# A nanobody against an HrcA-type DNA-binding domain

The target was a Haloarculaceae protein annotated as containing an HrcA-type winged helix-turn-helix DNA-binding domain.

Target sequence: MSLSPHTVLVTLCDRYDATEEPVAPDTVADLCGESPADVIRVLRSLCGTEFVVETDDGYRPTITAREFLRLNVELEDVVAVDVVDG

Starting nanobody sequence: QVQLQESGGGLVQAGGSLTLSCAVSGLISSIEILGWFRQAPGKEREFVAAIRVSSGSTYYTDSVKGRFTISRDNAKNTVFLQMNSLKPEDTAVYYCAAFTPSFFSGSSDGDIGIYWGQGTQVTVSS

Modelled complex:
Amino acid sequence: MSLSPHTVLVTLCDRYDATEEPVAPDTVADLCGESPADVIRVLRSLCGTEFVVETDDGYRPTITAREFLRLNVELEDVVAVDVVDG
Amino acid sequence: QVQLQESGGGLVQAGGSLTLSCAVSGLISSIEILGWFRQAPGKEREFVAAIRVSSGSTYYTDSVKGRFTISRDNAKNTVFLQMNSLKPEDTAVYYCAAFTPSFFSGSSDGDIGIYWGQGTQVTVSS
Repeated sequence: MSLSPHTVLVTLCDRYDATEEPVAPDTVADLCGESPADVIRVLRSLCGTEFVVETDDGYRPTITAREFLRLNVELEDVVAVDVVDG
Repeated sequence: QVQLQESGGGLVQAGGSLTLSCAVSGLISSIEILGWFRQAPGKEREFVAAIRVSSGSTYYTDSVKGRFTISRDNAKNTVFLQMNSLKPEDTAVYYCAAFTPSFFSGSSDGDIGIYWGQGTQVTVSS
């Protein structure tokens, strides 16, 4: 149901790292499997947070966002923890 | 809602020390990460330091490692940034930030899950 800002930011960062070009919101939506309208809303909200910059050619993450996301992965015990029956 | 209020900024000589405080109120039990960011004139706001509430783990941007320490006082709902060996390039407005589960898992009400304080000015003179 809810699209997480973290997921959008990670998707944007991964794509930007691969191309080093601003990313169109439709591309972000395709990559994360969400509606373009929802993704655009989240991207614009992230622009107010210093993590994302809107350009004429799309959206890019800031260098600080990349560092923060790497830090968060290291801080978080992000093991693929499945919900086990019991 | 989370409210954040920074204090402790001021003018300090290069090589000096300063402690910033951030009073945290509202739904503080929902906070996953507390952090400090800074913004110099004409530049993007940049990450400085963060602490994960559940584990106490801390992380710092490279330019402040060994000089700055983030810490937290659970009893007083306050996060601190101890700044030592200050340099003129540390001059900036410093912002406290809180990240809630909405940032990581999403929210049905559109809340992005990031909360900022109003900032406190730190000026380091040479």

Residues are numbered sequentially along each chain, without an antibody scheme. The nanobody's CDR3 loop lay against the target's N-terminal residues S2 to H6 and a patch including S45, L46, T49 and F51. Its CDR2 and framework met the helical stretch from target T64 to E76. Every structure and effect on binding here was computed, not measured.

## CDR3 and the target's N-terminus

The first mutant, S102→V/I114→D, was expected to reduce affinity greatly. Binder I114 had packed against target T49, while S102 only grazed target P5. The mutant could not be placed reliably, but a charge replacing a nonpolar contact was a plausible cause.

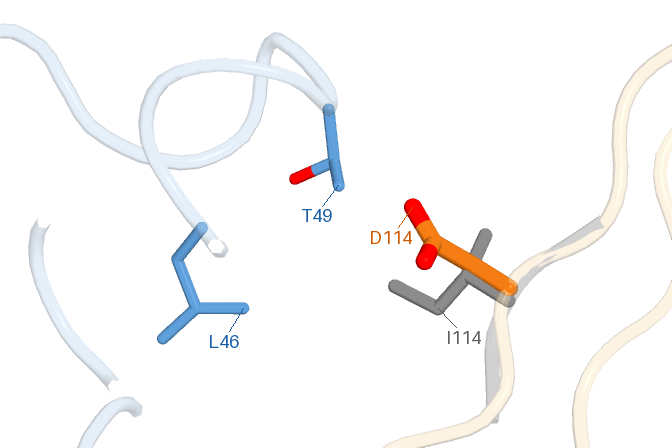
I114→D overlaid on the earlier pose near target L46 and T49, with the old side chain gray, the new one orange and target residues blue. The close-ups each come from a single predicted structure, whose polar contacts are dashed; the text counts only contacts that most of the models share.

F103→G/S105→T was also expected to reduce affinity sharply. Binder F103 had rested on target P5 and H6, with a backbone hydrogen bond to H6; S105 made little contact. No dependable model emerged. Glycine removes the ring and loosens the backbone, which may have unseated the loop.

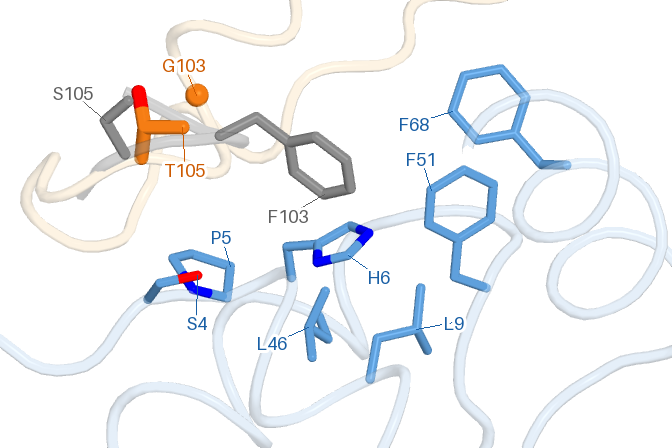
F103→G/S105→T near target P5, H6 and F68.

S107→Y/I112→D was expected to reduce affinity. Binder Y107 lost the backbone hydrogen bond to target S2, and D112 traded packing on target P5, S45 and L46 for a hydrogen bond to S45. Binder F104 also lost its bond to target S4. One polar contact was probably poor compensation.

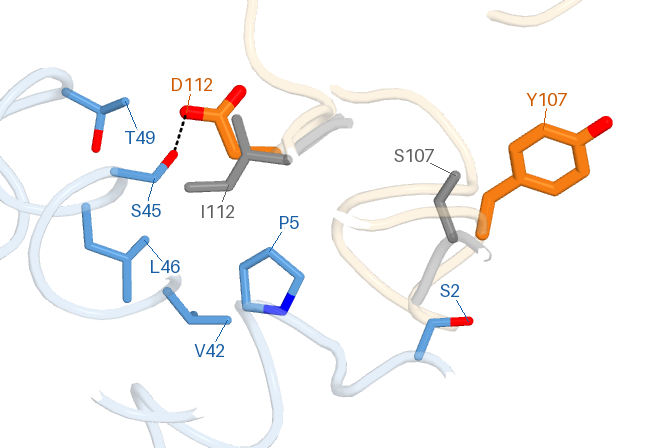
S107→Y/I112→D near target S2, P5, S45 and L46.

F103→L/F104→Y/I112→P was expected to enhance affinity greatly and became the running best. Binder L103 kept the backbone bond to target H6 and packed on F68. The Y104 hydroxyl allowed a hydrogen bond to target N72, and P112 sat against target P5 and T49, perhaps stiffening the loop. Framework R45 also gained a salt bridge to target E50. No single edit could take the credit.

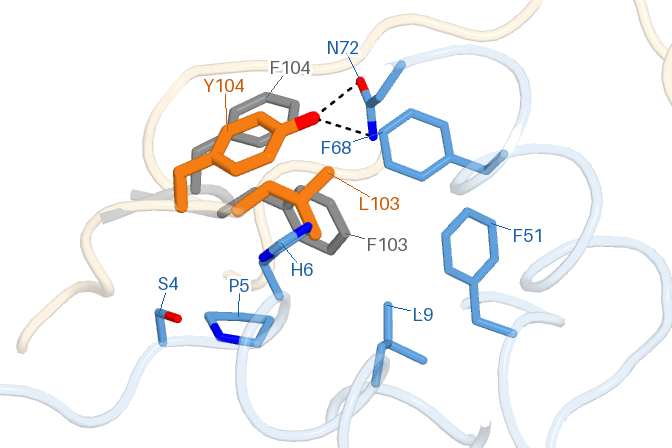
F103→L/F104→Y near target H6, F68 and N72.

## CDR2 and its neighbouring loops

A large reduction in affinity was expected from I33→A/R52→K/Y59→F. Binder A33 scarcely reached target L75, where isoleucine had packed. K52 lacked arginine's salt bridge to target D77, while F59 kept tyrosine's contacts. Lysine retains the charge but not arginine's broad hydrogen-bonding group, so the changes at 33 and 52 were the likelier causes.

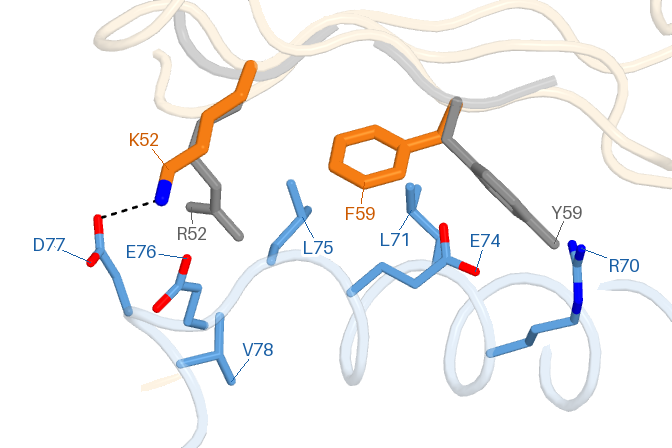
R52→K/Y59→F near target L71, E74, L75 and D77.

S54→D/S105→T/S107→H was expected to reduce affinity substantially. Binder position 54 had no stable contact either way, 105 still brushed target S2 and S4, and H107 lost a faint touch on S2. Some packing was even gained elsewhere, so the contacts did not explain the result.

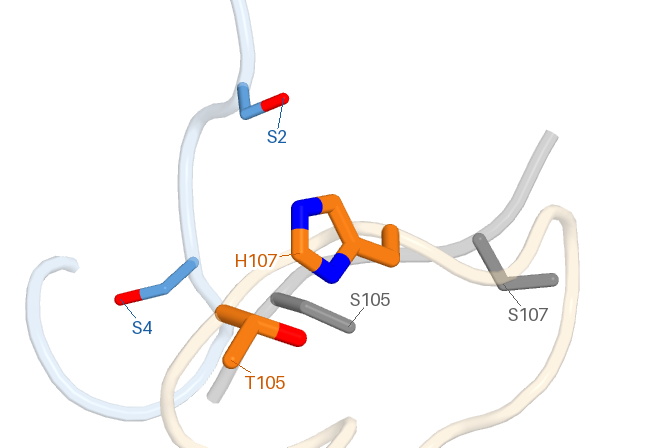
S105→T/S107→H beside target S2 and S4.

For R52→N/Y59→N/L103→Q, affinity was expected to fall steeply. The original binder residues had covered target F68, L71 and L75, and R52 had paired with target D77. The mutant's position was uncertain, but polar amides probably suited these hydrophobic surfaces poorly.

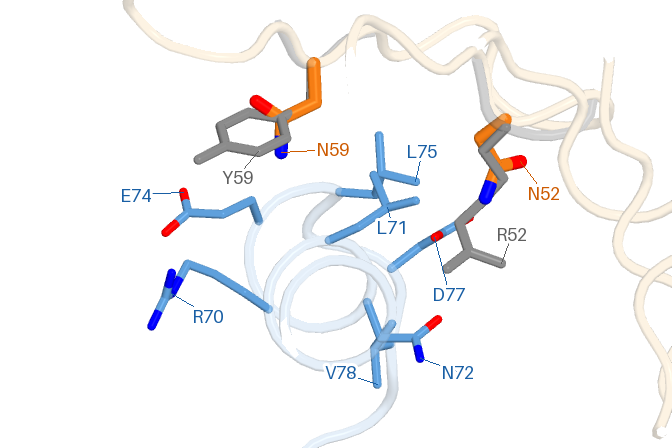
R52→N/Y59→N overlaid on the earlier pose near target L71, L75 and D77.

## The middle of CDR3 and its flanks

E32→D/G106→D was expected to enhance affinity, and both edits were carried forward. Binder D106 packed on target S2, where glycine had only skimmed the N-terminus; position 32 stayed out of contact. Binder I33 and F37 gained packing on target L71, and R52 bonded to the backbone of target N72, suggesting that the whole nanobody had settled slightly differently.

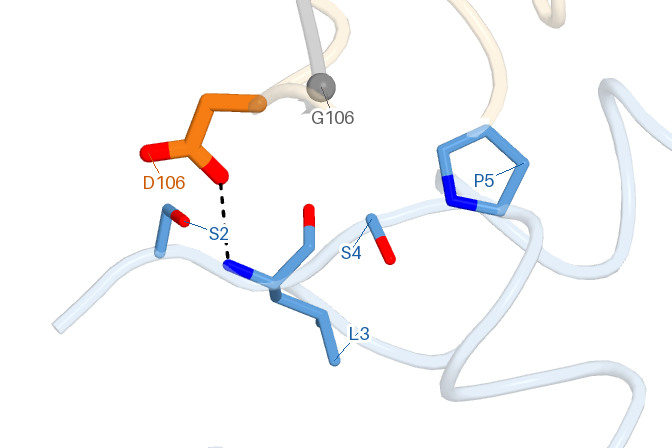
G106→D beside target S2, L3, S4 and P5.

P101→E/Y104→W was expected to enhance affinity further, making it the running best. Binder position 101 had no lasting contact before or after. W104 stayed on target H6 and replaced tyrosine's hydrogen bond to N72 with packing. The broader ring may have covered this surface better, although losing the proline could also have reshaped the loop.

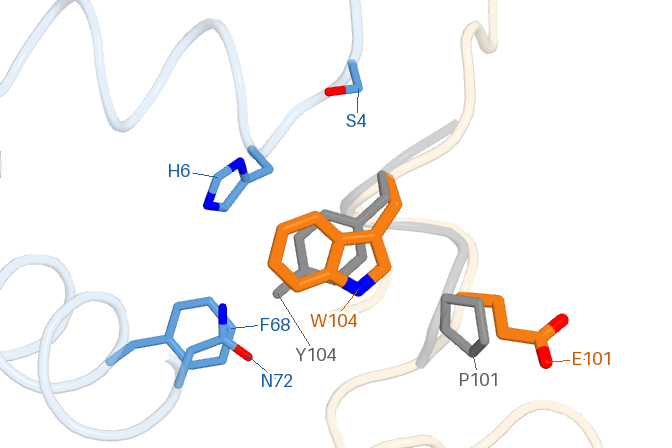
P101→E/Y104→W near target H6, F68 and N72.

S107→G/D109→V was expected to leave affinity about the same and was not kept. Binder position 107 swapped a backbone hydrogen bond to target R41 for one to L3, while 109 remained out of contact. Backbone bonds need no particular side chain, which may explain the even trade.

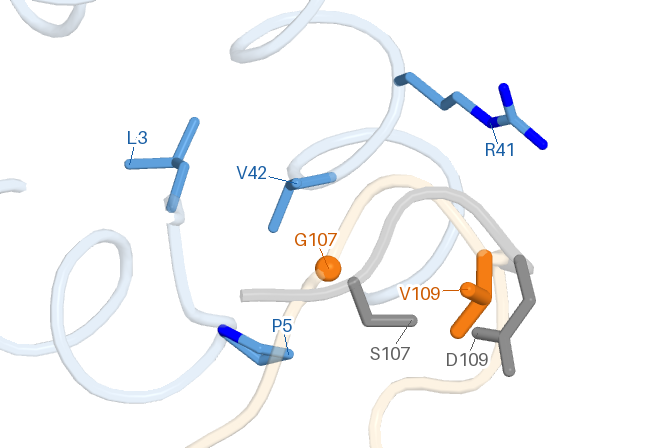
S107→G/D109→V near target L3 and R41.

Little change in affinity was expected from T58→S/S105→H/S108→E, so the running best stood. These binder positions stayed at the fringe, near target L75, the N-terminus and R41, respectively. Binder D106 gained a salt bridge to target R41 and a backbone bond to L3, perhaps too exposed to water to add much.

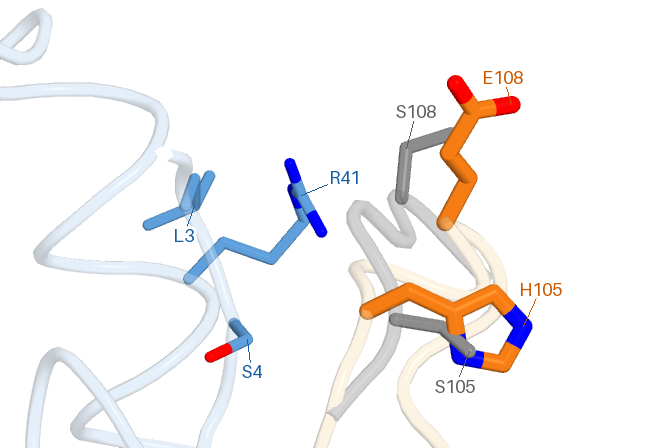
S105→H/S108→E near target L3, S4 and R41.

L103→F/D106→G, which restored two starting residues, was expected to reduce affinity. Binder F103 touched more of the target than leucine had, adding P5, L9 and F51, but G106 lost the packing on target S2. Binder F37, P112 and W116 also lost contacts. The larger ring may have gained its contacts at the expense of the overall fit.

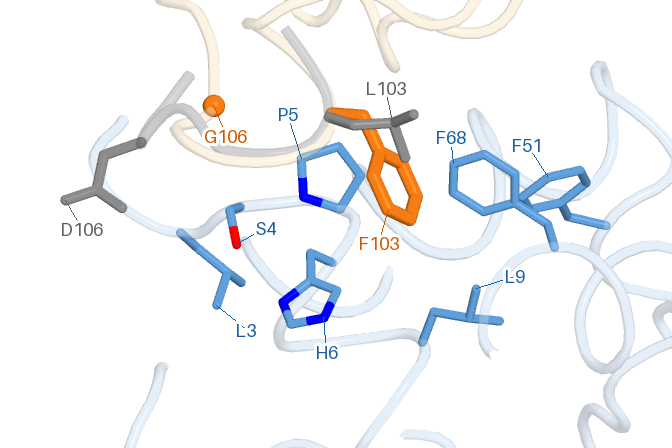
L103→F/D106→G near target P5, H6, L9, F51 and F68.

D106→K/I114→S was expected to reduce affinity severely. Binder K106 only brushed target S2 and L3, and its positive charge may have been unwelcome near target R41. S114 kept contact with target F51 but lost T49, consistent with serine being too small to replace isoleucine. Binder P112 also came away from target P5.

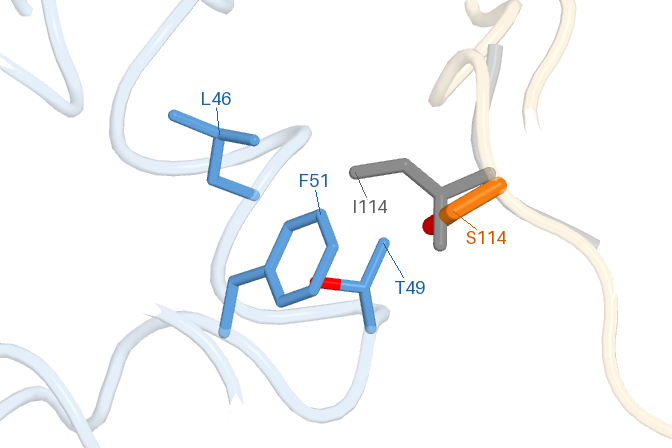
I114→S near target L46, T49 and F51.

## Both sides of the interface

With I33→F/S107→D, a large reduction in affinity was expected. Binder F33 kept isoleucine's contacts with target N72 and L75 but lost L71, and D107 lost the backbone bond to target R41. Binder R52 no longer hydrogen-bonded to target N72, suggesting that the bulky ring had disturbed its neighbours.

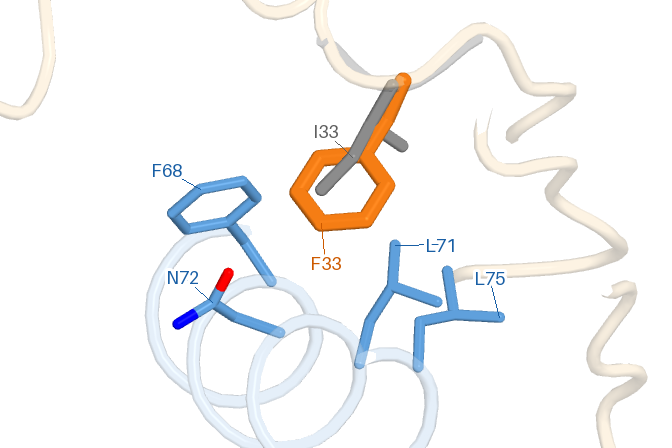
I33→F near target F68, L71, N72 and L75.

Y59→A/S107→Y was expected to have little effect on affinity and was set aside. Binder A59 lost target L71, as did F37 and A50. Meanwhile Y107 spread over target M1, P5, R41, V42 and S45, hydrogen-bonding to S45 and the L3 backbone. Gain and loss may have cancelled. Tyrosine had found no such seat in the earlier mutant with D112, so its fit seemed to depend on the surrounding loop.

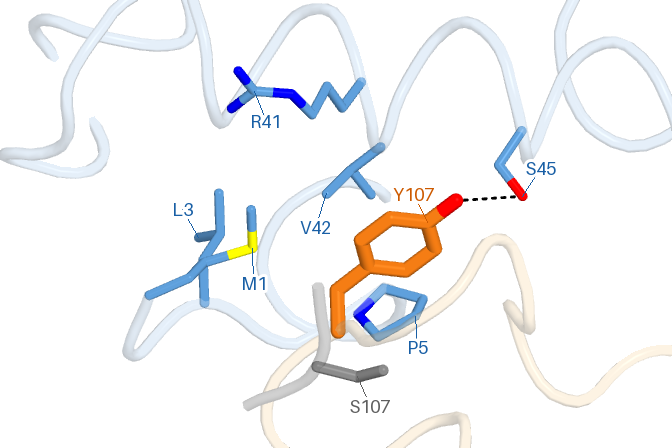
S107→Y near target M1, L3, P5, R41, V42 and S45.

R52→M/S105→Q/D106→N was expected to reduce affinity. Binder M52 still packed on target L75, but could not reproduce arginine's hydrogen bonds to N72 or its salt bridge, by then with E76. Q105 remained peripheral, and N106 packed on target L3 instead of S2. The missing polar contacts at 52 offered the simplest explanation.

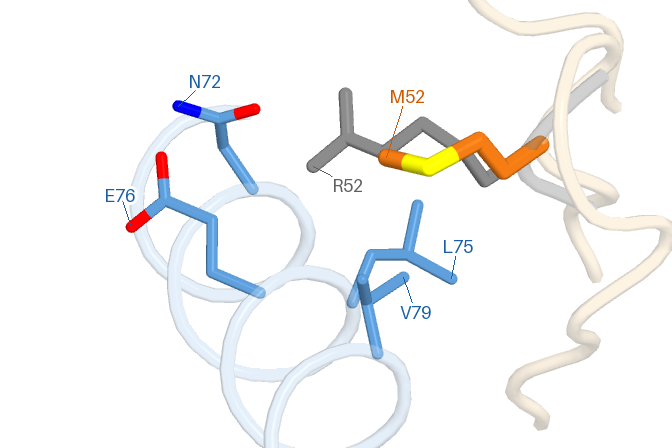
R52→M near target N72, L75 and E76.

Affinity was expected to drop sharply with S102→I/G110→T/I114→M. Binder M114 retained target T49 and F51, while positions 102 and 110 still only grazed target P5 and S45. Binder P112 lost its packing on target P5, but that explained little. Branched side chains at 102 and 110 may have strained the loop.

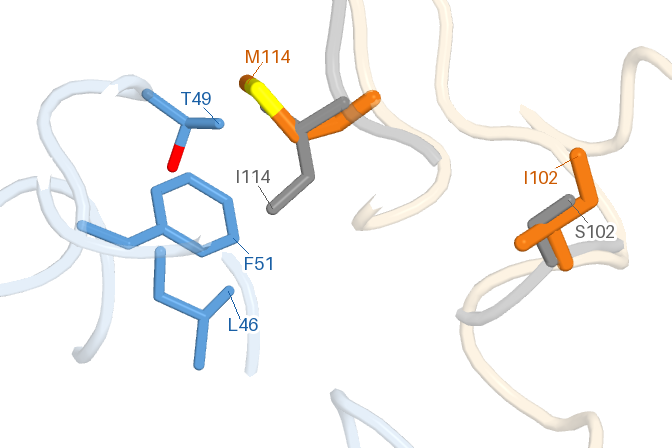
S102→I/I114→M near target L46, T49 and F51.

Y59→F/D106→Y was expected to leave affinity essentially unchanged and was not adopted. Binder F59 kept the packing on target L71, E74 and L75, suggesting that the hydroxyl was dispensable. Y106 exchanged target S2 for packing on L3 and V42 and hydrogen bonds to R41 and the L3 backbone, apparently an equivalent arrangement.

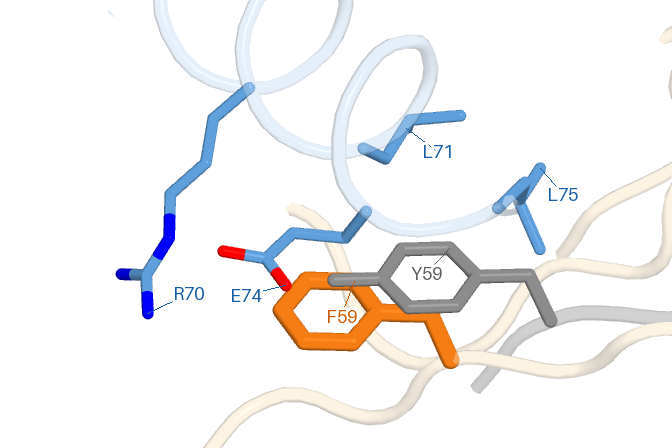
Y59→F near target L71, E74 and L75.

## The whole interface

The best design overall carried E32→D/P101→E/F103→L/F104→W/G106→D/I112→P. It was expected to enhance affinity greatly relative to the start, and its interface was modelled with confidence.

Final nanobody sequence: QVQLQESGGGLVQAGGSLTLSCAVSGLISSIDILGWFRQAPGKEREFVAAIRVSSGSTYYTDSVKGRFTISRDNAKNTVFLQMNSLKPEDTAVYYCAAFTESLWSDSSDGDPGIYWGQGTQVTVSS

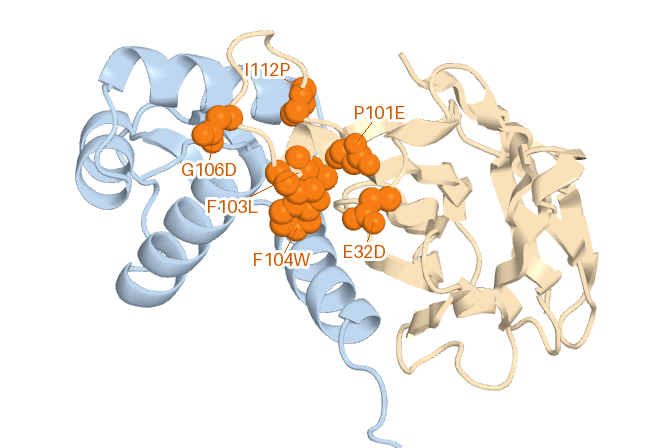
The final complex, with the target pale blue, the binder pale orange and side chains that differ from the start as orange spheres.

The predictions favored nonpolar cover for target T49, F51, F68, L71 and L75, edged by polar contacts. Because edits always came in groups, the preferences at individual positions were inferred.

In CDR3, the favored design had leucine at 103, packing on target F68 with its backbone bonded to H6, and tryptophan at 104 against target H6 and N72. Proline at 112 and isoleucine at 114 covered the surface around target T49, while F99 met target F51 and F68. Aspartate or tyrosine suited binder position 106, and 107 to 109 accepted some variation.

Along the target's helical stretch, the predictions favored binder I33 against target L71 and L75, and R52 reaching target N72 and a nearby acidic residue. Tyrosine or phenylalanine served at binder 59, where alanine broke even only alongside Y107. The framework, never edited, supplied packing through F37, F47 and W116, plus salt bridges from binder E44 to target R60 and binder R45 to target E50.

The predictions disfavored every mutant that replaced binder I33, R52 or I114, even conservatively. They also argued against glycine or glutamine at 103, aspartate at 112 and lysine at 106, and, with less structural explanation, branched residues at 102 or threonine at 105. Extra contacts at one position were not enough when the rest of the modelled interface loosened.